Tuning a minibinder against an actinomycete polyketide cyclase/dehydrase/lipid transport protein

The target is a polyketide cyclase/dehydrase/lipid transport protein from Actinomycetes.

Target sequence: MTVLLRAIETSAPTEAVARYLTDFTTAEAWDPGTVSCRRLDEGPVRVGSRFENVSRFRGRETTLVYRLTELVPGVRVTFIGDNKTVTTIDDLHFEPLSTGCRVRYQVDFRFKGLARLAVPFLRPSLEHLADAGAARMKTVLDALPT

Starting binder: MRLTPEQQRRLKYLLGVPVRTLDDLKEAQRRIAENVTAIAEEVKRKEDEDPEFYEELVDEAERLLAQ

The predicted pose of the binder on its target:
Amino acid sequence: MTVLLRAIETSAPTEAVARYLTDFTTAEAWDPGTVSCRRLDEGPVRVGSRFENVSRFRGRETTLVYRLTELVPGVRVTFIGDNKTVTTIDDLHFEPLSTGCRVRYQVDFRFKGLARLAVPFLRPSLEHLADAGAARMKTVLDALPT
Amino acid sequence: MRLTPEQQRRLKYLLGVPVRTLDDLKEAQRRIAENVTAIAEEVKRKEDEDPEFYEELVDEAERLLAQ
């Protein structure tokens, strides 16, 4: 089990932050590891919405298909990404602060098959990417229209 | 450390190369980590053929590497 948790505090209002991050295509802006992230279906983003995310990790591109699986507006959103080597569970919680909000971003990486043997070598890279992602997310969220 | 003949046969099936010692297994682990995003077709084929057996082999490799 490989679980990473980062907290991001921003001056942006909770509702705006949650609305922004619920559209997972915005990962192109806030995740330095994401090459592209596009919607695979039409209509409003909702439980069941799917996204194709192409990421660069350790010098290579990998693709995951994400599905939005839980949505409590302004409070929580969950995305589950999947491909042949890994399942990820991205769980976002939004907490109002006196000015702005806190985003708690948890990712559970569930590696499959032989990729499980690589986990000890992968963790430092995952931690580094999570740190970079949290920093960029703060920058992007702090710039959201008020 | 030398592996038993049975372990060698099982790990050769899993990894596609001879694995005679723990050092051989550690080398295979390092090579997997170098190309983790490229693990695909042959691994998936073996897993689909007998998922329970395939998981058992991966579990055994993981246990050996953890000692």

All structures and outcomes here are computed, and none has been checked by experiment.

The first trial changes binder leucine 14 to threonine and asparagine 35 to glutamine. Leu14, in helix 1, packs against target Leu114, while Asn35, in the loop after helix 2, hydrogen bonds to target Arg60. The pair is predicted to weaken binding severely, and the variant cannot be placed reliably on the target. Threonine offers less hydrophobic surface and glutamine lengthens a polar arm, so either could be responsible.

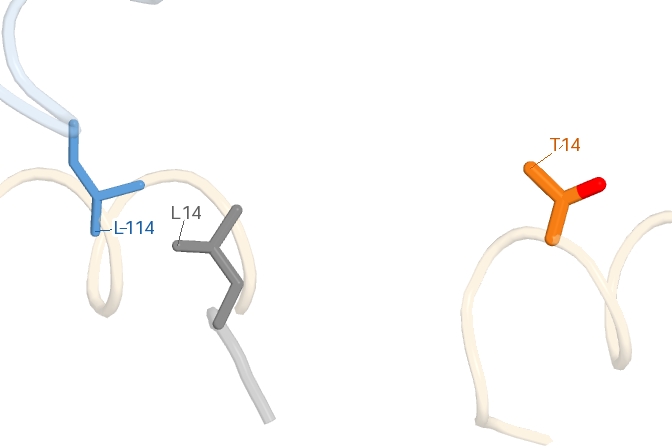
Leucine 14 to threonine near target Leu114, overlaid on the earlier design's pose, with the old side chain gray, the new one orange and target residues blue. These views use one predicted model apiece and draw its polar contacts as dashes; the text goes by what most predictions agree on, which may be fewer bonds.

Trial 2 mutates lysine 44 to glutamate in binder helix 3, where the lysine makes no lasting target contact. It underperforms the starting design in silico. Glu44 forms a salt bridge with target Lys84, but binder Val36 loses target Leu122 and binder Ile39 loses target Leu114. The charge pair may not repay that lost packing.

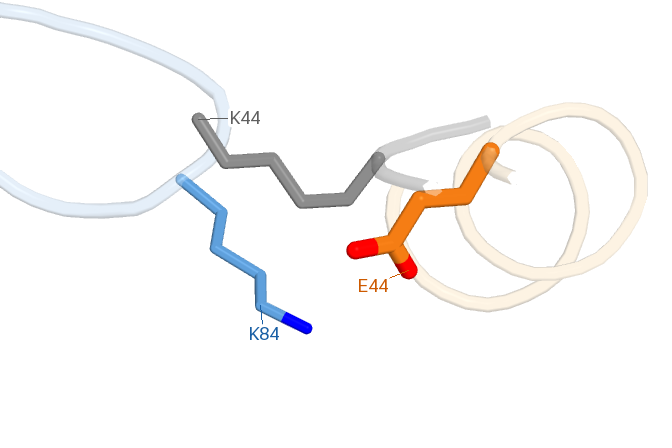
Lysine 44 to glutamate, shown with target Lys84.

Trial 3 changes valine 43 to glutamine, a helix 3 position resting against target Leu114. This scores above the starting design and becomes the current lead. Gln43 still packs on Leu114, though binder Ile39 no longer does, so the contacts don't explain the gain. Glutamine's greater preference for helices may contribute.

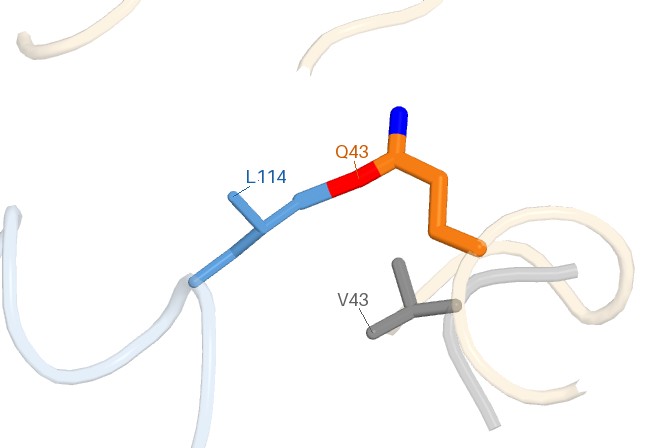
Valine 43 to glutamine, shown with target Leu114.

Trial 4 combines alanine 33 to tyrosine with alanine 61 to glycine. Binder Ala33, in helix 2, sits against target Ala118 and Phe121, and Ala61, in helix 4, against target Leu117. The variant falls far below the current lead in silico, with no dependable binding mode. Tyrosine may crowd a snug site, while glycine removes a methyl contact and tends to loosen helices.

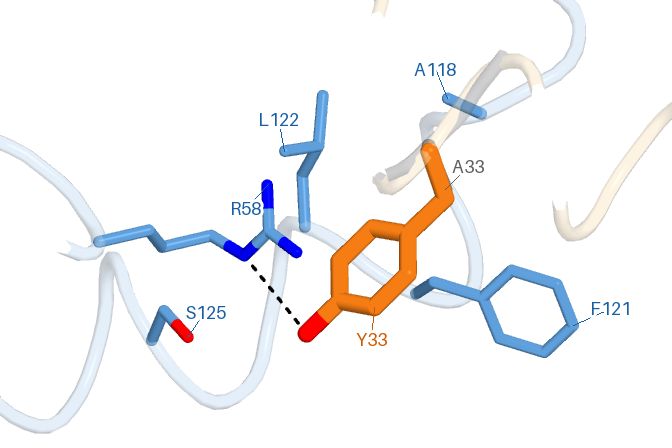
Alanine 33 to tyrosine, shown with target Arg58, Ala118, Phe121, Leu122 and Ser125.

Trial 5 takes isoleucine 32 to phenylalanine in binder helix 2, where the isoleucine packs against target Leu114. Predicted binding weakens sharply. Phe32 touches both Leu114 and Leu117 of the target, so the problem is not missing contact. A broad, rigid ring probably fits between the helices less well than a branched aliphatic chain.

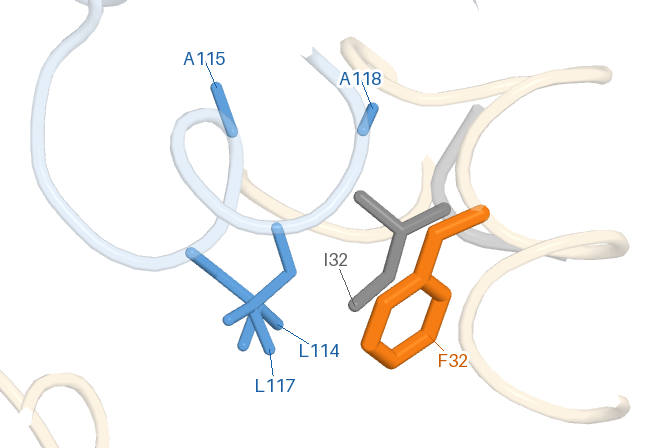
Isoleucine 32 to phenylalanine, shown with target Leu114, Ala115, Leu117 and Ala118.

Trial 6 pairs glutamate 47 to glutamine with glutamate 62 to phenylalanine. Binder Glu47, in helix 3, only grazes target Gly113, whereas Glu62, in helix 4, forms a salt bridge with target Arg116. Together they are expected to hurt considerably. Gln47 remains marginal, Phe62 lies against target Arg116 and Leu117, and binder Tyr54 gains packing on Gly113. Losing the salt bridge is a plausible cause, although the second mutation prevents a firm assignment.

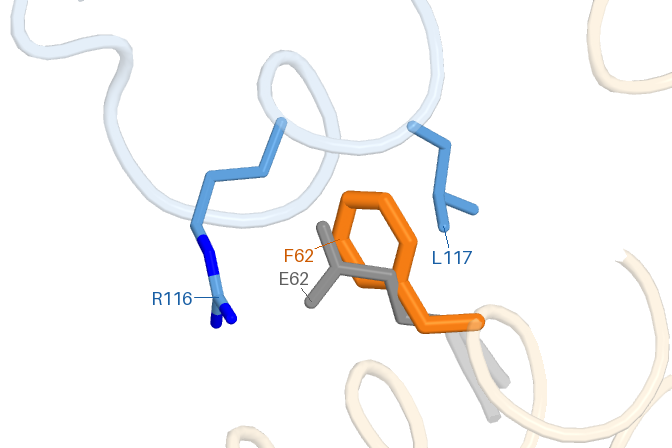
Glutamate 62 to phenylalanine, shown with target Arg116 and Leu117.

Trial 7 changes glutamine 7 to glycine and glutamine 29 to tyrosine. Binder Gln7, in helix 1, has no stable target partner. Gln29, in helix 2, hydrogen bonds to the backbone of target Leu117 and packs against Phe121. The result scores far below the current lead, and its placement on the target is uncertain. Tyrosine is unlikely to reproduce the amide's hydrogen bond, and glycine could destabilize helix 1.

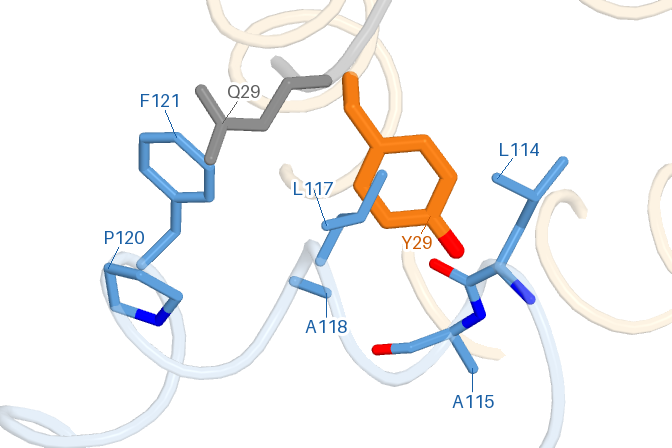
Glutamine 29 to tyrosine, shown with target Leu114, Ala115, Leu117, Ala118, Pro120 and Phe121.

Trial 8 mutates glutamine 43 to phenylalanine and tyrosine 54 to glutamate. Binder Gln43 packs on target Leu114, and Tyr54, in helix 4, brushes target Gly113 and Leu114. In silico, this underperforms by a wide margin. Phe43 keeps the Leu114 contact, while Glu54 finds no steady partner. Extra bulk at 43 or a charge beside this nonpolar patch could each disturb the packing.

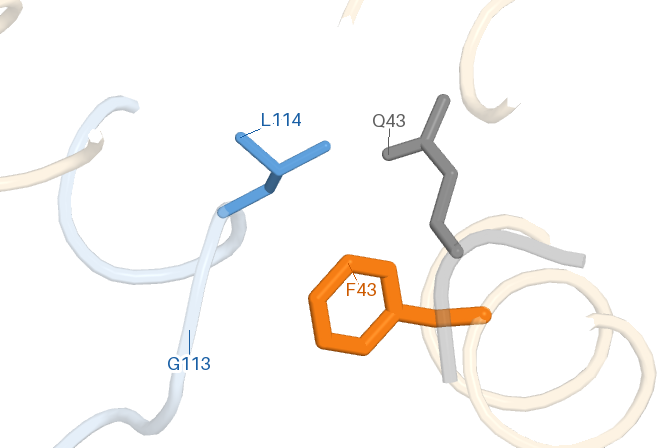
Glutamine 43 to phenylalanine, shown with target Gly113 and Leu114.

Trial 9 combines alanine 40 to serine, in the binder loop before helix 3, with lysine 44 to glutamate. Neither original residue consistently touches the target. The pair outperforms the current lead in silico, and both mutations are carried forward. Ser40 stays out of contact, while Glu44 packs against target Lys84 and forms a salt bridge with it. Glu44 alone scored worse in trial 2, so its value seems to depend on context, perhaps Ser40, Gln43 or both.

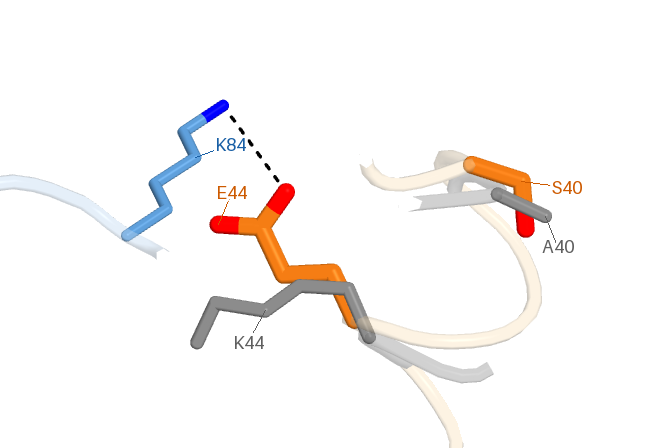
Lysine 44 to glutamate and alanine 40 to serine, shown with target Lys84.

Trial 10 changes asparagine 35 to tyrosine and tyrosine 54 to phenylalanine. Binder Asn35 hydrogen bonds to target Arg60, and Tyr54 now rests on target Gly113. These mutations are predicted to weaken binding. Tyr35 only skims Arg60, and Phe54 packs on target Leu114 instead of Gly113. The missing hydrogen bond may matter, but so may the shifted ring.

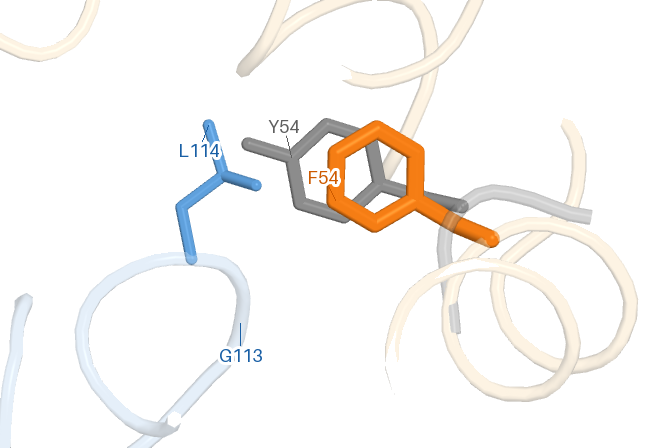
Tyrosine 54 to phenylalanine, shown with target Gly113 and Leu114.

Trial 11 mutates leucine 65 to methionine near the end of binder helix 4, where the leucine makes slight contact with target Leu117. It scores below the current lead. Met65 packs more fully against Leu117, so the contacts alone don't account for the drop. Holding a flexible methionine in place might cost more than it returns.

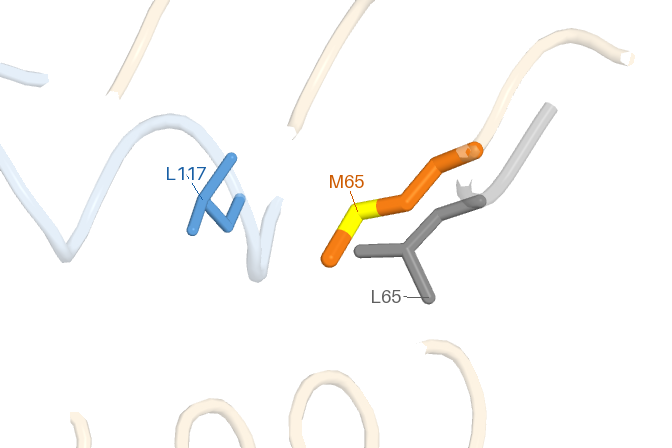
Leucine 65 to methionine, shown with target Leu117.

Trial 12 takes asparagine 35 to leucine and tyrosine 54 to arginine, replacing the binder's hydrogen bond partner for target Arg60 and its ring against target Gly113. The expected harm is large, and no trustworthy complex emerges. Leucine's side chain cannot hydrogen bond, and arginine adds positive charge in the vicinity of target Arg116. Their effects cannot be separated.

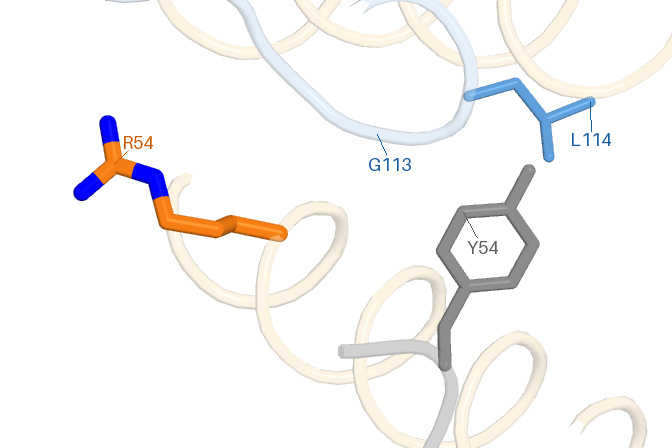
Tyrosine 54 to arginine near target Gly113 and Leu114, overlaid on the earlier design's pose.

Trial 13 changes aspartate 59 to arginine in binder helix 4, where the aspartate forms a salt bridge with target Arg116. It scores about level with the current lead and is not kept. Arg59 puts a like charge near Arg116. Meanwhile binder Ala33 gains a backbone hydrogen bond to target Arg58, and binder Glu62 picks up target Leu117 as Val58 loses it. The neighboring acids, Glu55 and Glu62, probably cushion the charge reversal.

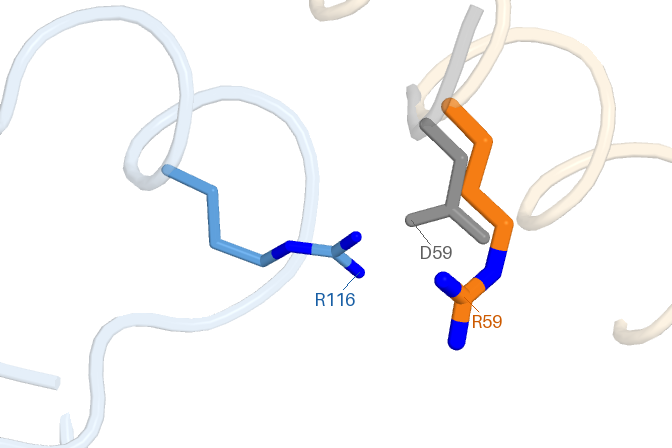
Aspartate 59 to arginine, shown with target Arg116.

Trial 14 pairs valine 36 to methionine with glutamate 47 to histidine. The binder's loop residue Val36 packs against target Ala115 and Leu122, while Glu47 grazes target Gly113. Predicted binding is essentially unchanged, so the current lead stays. Met36 keeps both partners, and His47 lightly touches target Lys112 and Gly113. The binder gains packing on target Leu114 and Leu117 but loses it on Thr62 and Thr85, which may amount to an even trade.

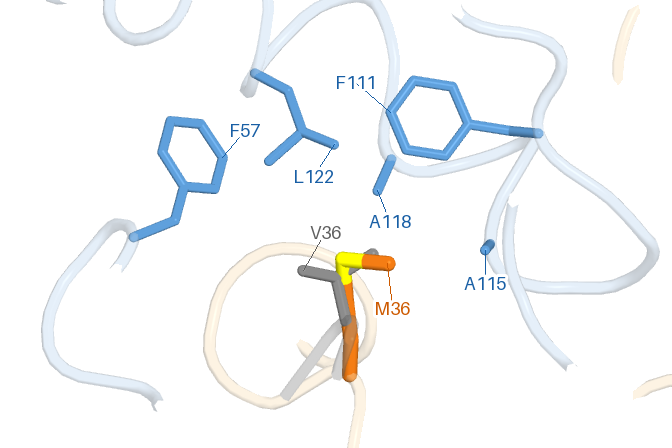
Valine 36 to methionine, shown with target Phe57, Phe111, Ala115, Ala118 and Leu122.

Trial 15 mutates glutamine 7 to glutamate and threonine 37 to phenylalanine. Binder Gln7 has no lasting target contact, and Thr37, in the loop after helix 2, packs on target Thr62. The pair is predicted to strengthen binding greatly and becomes the current lead. Glu7 stays off the interface, while Phe37 packs against target Phe57, Arg60 and Thr62. Binder Ala33 gains a backbone hydrogen bond to target Arg58, and Asn35 trades its hydrogen bond to Arg60 for packing. The ring covering these strand residues is the likelier explanation, though neither mutation is tested alone.

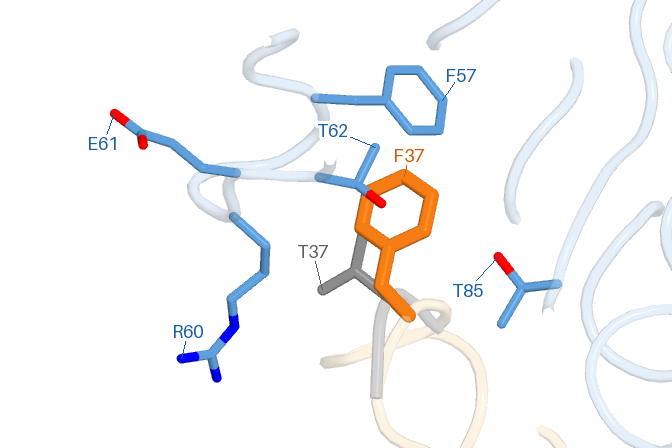
Threonine 37 to phenylalanine, shown with target Phe57, Arg60, Glu61, Thr62 and Thr85.

Trial 16 changes glutamate 55 to glutamine in binder helix 4, where the glutamate forms a salt bridge with target Arg116. The variant performs much like the current lead in silico and is set aside. Gln55 retains only a glancing contact with Arg116. Binder Asp59 and Glu62 presumably supply enough negative charge without it.

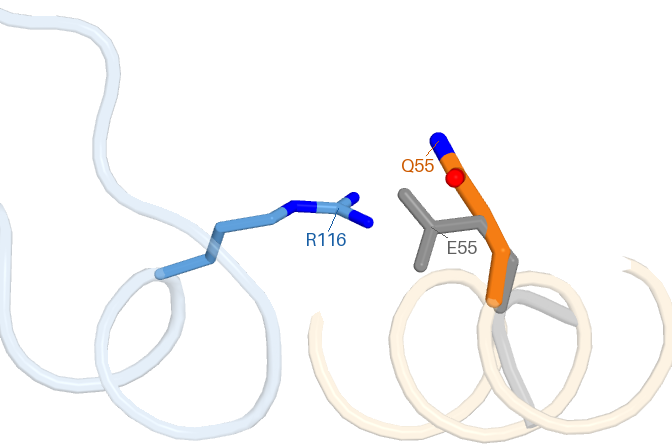
Glutamate 55 to glutamine, shown with target Arg116.

Trial 17 takes asparagine 35 to glutamate, a binder loop position now packed against target Arg60. It is expected to hurt binding substantially. Glu35 forms a salt bridge with Arg60, and binder Val36 and Tyr54 gain packing on target Ala118 and Gly113, respectively. However, binder Ala33 loses its backbone hydrogen bond to target Arg58, and Ile39 leaves target Lys84. Asparagine may support a loop shape that other residues do not, which would fit every replacement tried here.

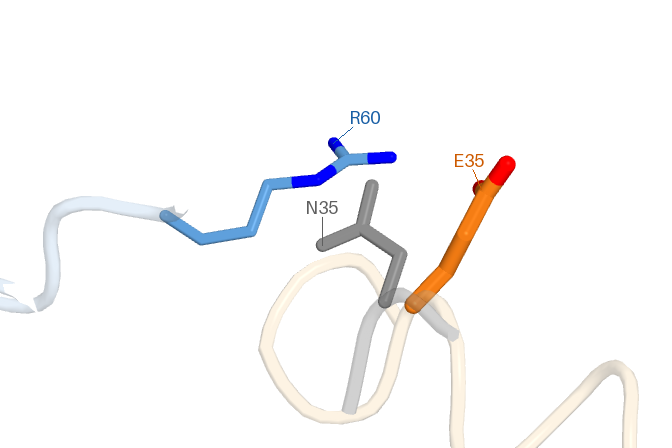
Asparagine 35 to glutamate, shown with target Arg60.

The best design overall comes from trial 15. It carries Glu7, Phe37, Ser40, Gln43 and Glu44, scores far above the starting binder, and has a confidently predicted interface.

Final binder: MRLTPEEQRRLKYLLGVPVRTLDDLKEAQRRIAENVFAISEEQERKEDEDPEFYEELVDEAERLLAQ

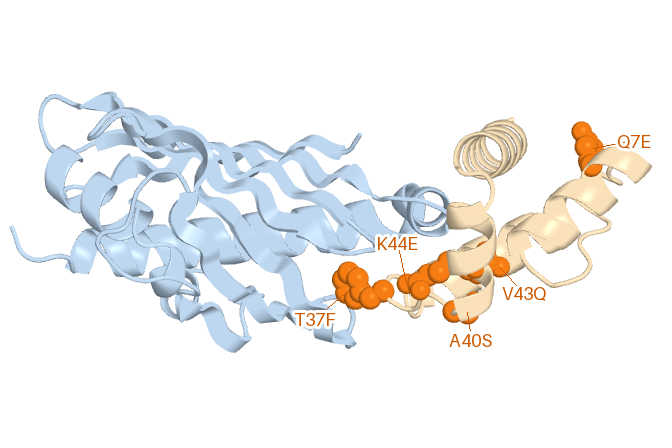
The final complex, with the target pale blue, the binder pale orange and side chains that differ from the start as orange spheres.

The predictions favor a binder that closely covers the target's nonpolar helical face, from Leu114 to Leu122. Binder Leu14, Ile32, Val36, Val58 and Ala61 supply aliphatic packing, Ala33 fits against target Ala118 and Phe121, and Gln29 reaches the backbone of target Leu117. Glutamine is preferred to valine at binder position 43, and methionine appears tolerable at 36. Bulk is best avoided on this face: phenylalanine at 32 scores much worse, as do the paired mutations that put rings at 29, 33, 43 or 62.

The place where an added ring looks welcome is binder position 37, against target Phe57, Arg60 and Thr62. Nearby, the predictions favor keeping Asn35 and the backbone hydrogen bonds from binder Ala33 and Glu34 to target Arg58 and Arg60. Tyr54 and Leu65 are also best retained, though the evidence for Tyr54 comes only from paired mutations.

Around the edge, the modelled interface places binder acids at 55, 59 and 62 beside target Arg116, with 55 or 59 individually dispensable. Glu44 meets target Lys84, but is favored only in the design that also has Ser40 and Gln43. Avoid adding a salt bridge at the expense of neighboring packing or backbone hydrogen bonds, since that trade is predicted to weaken binding.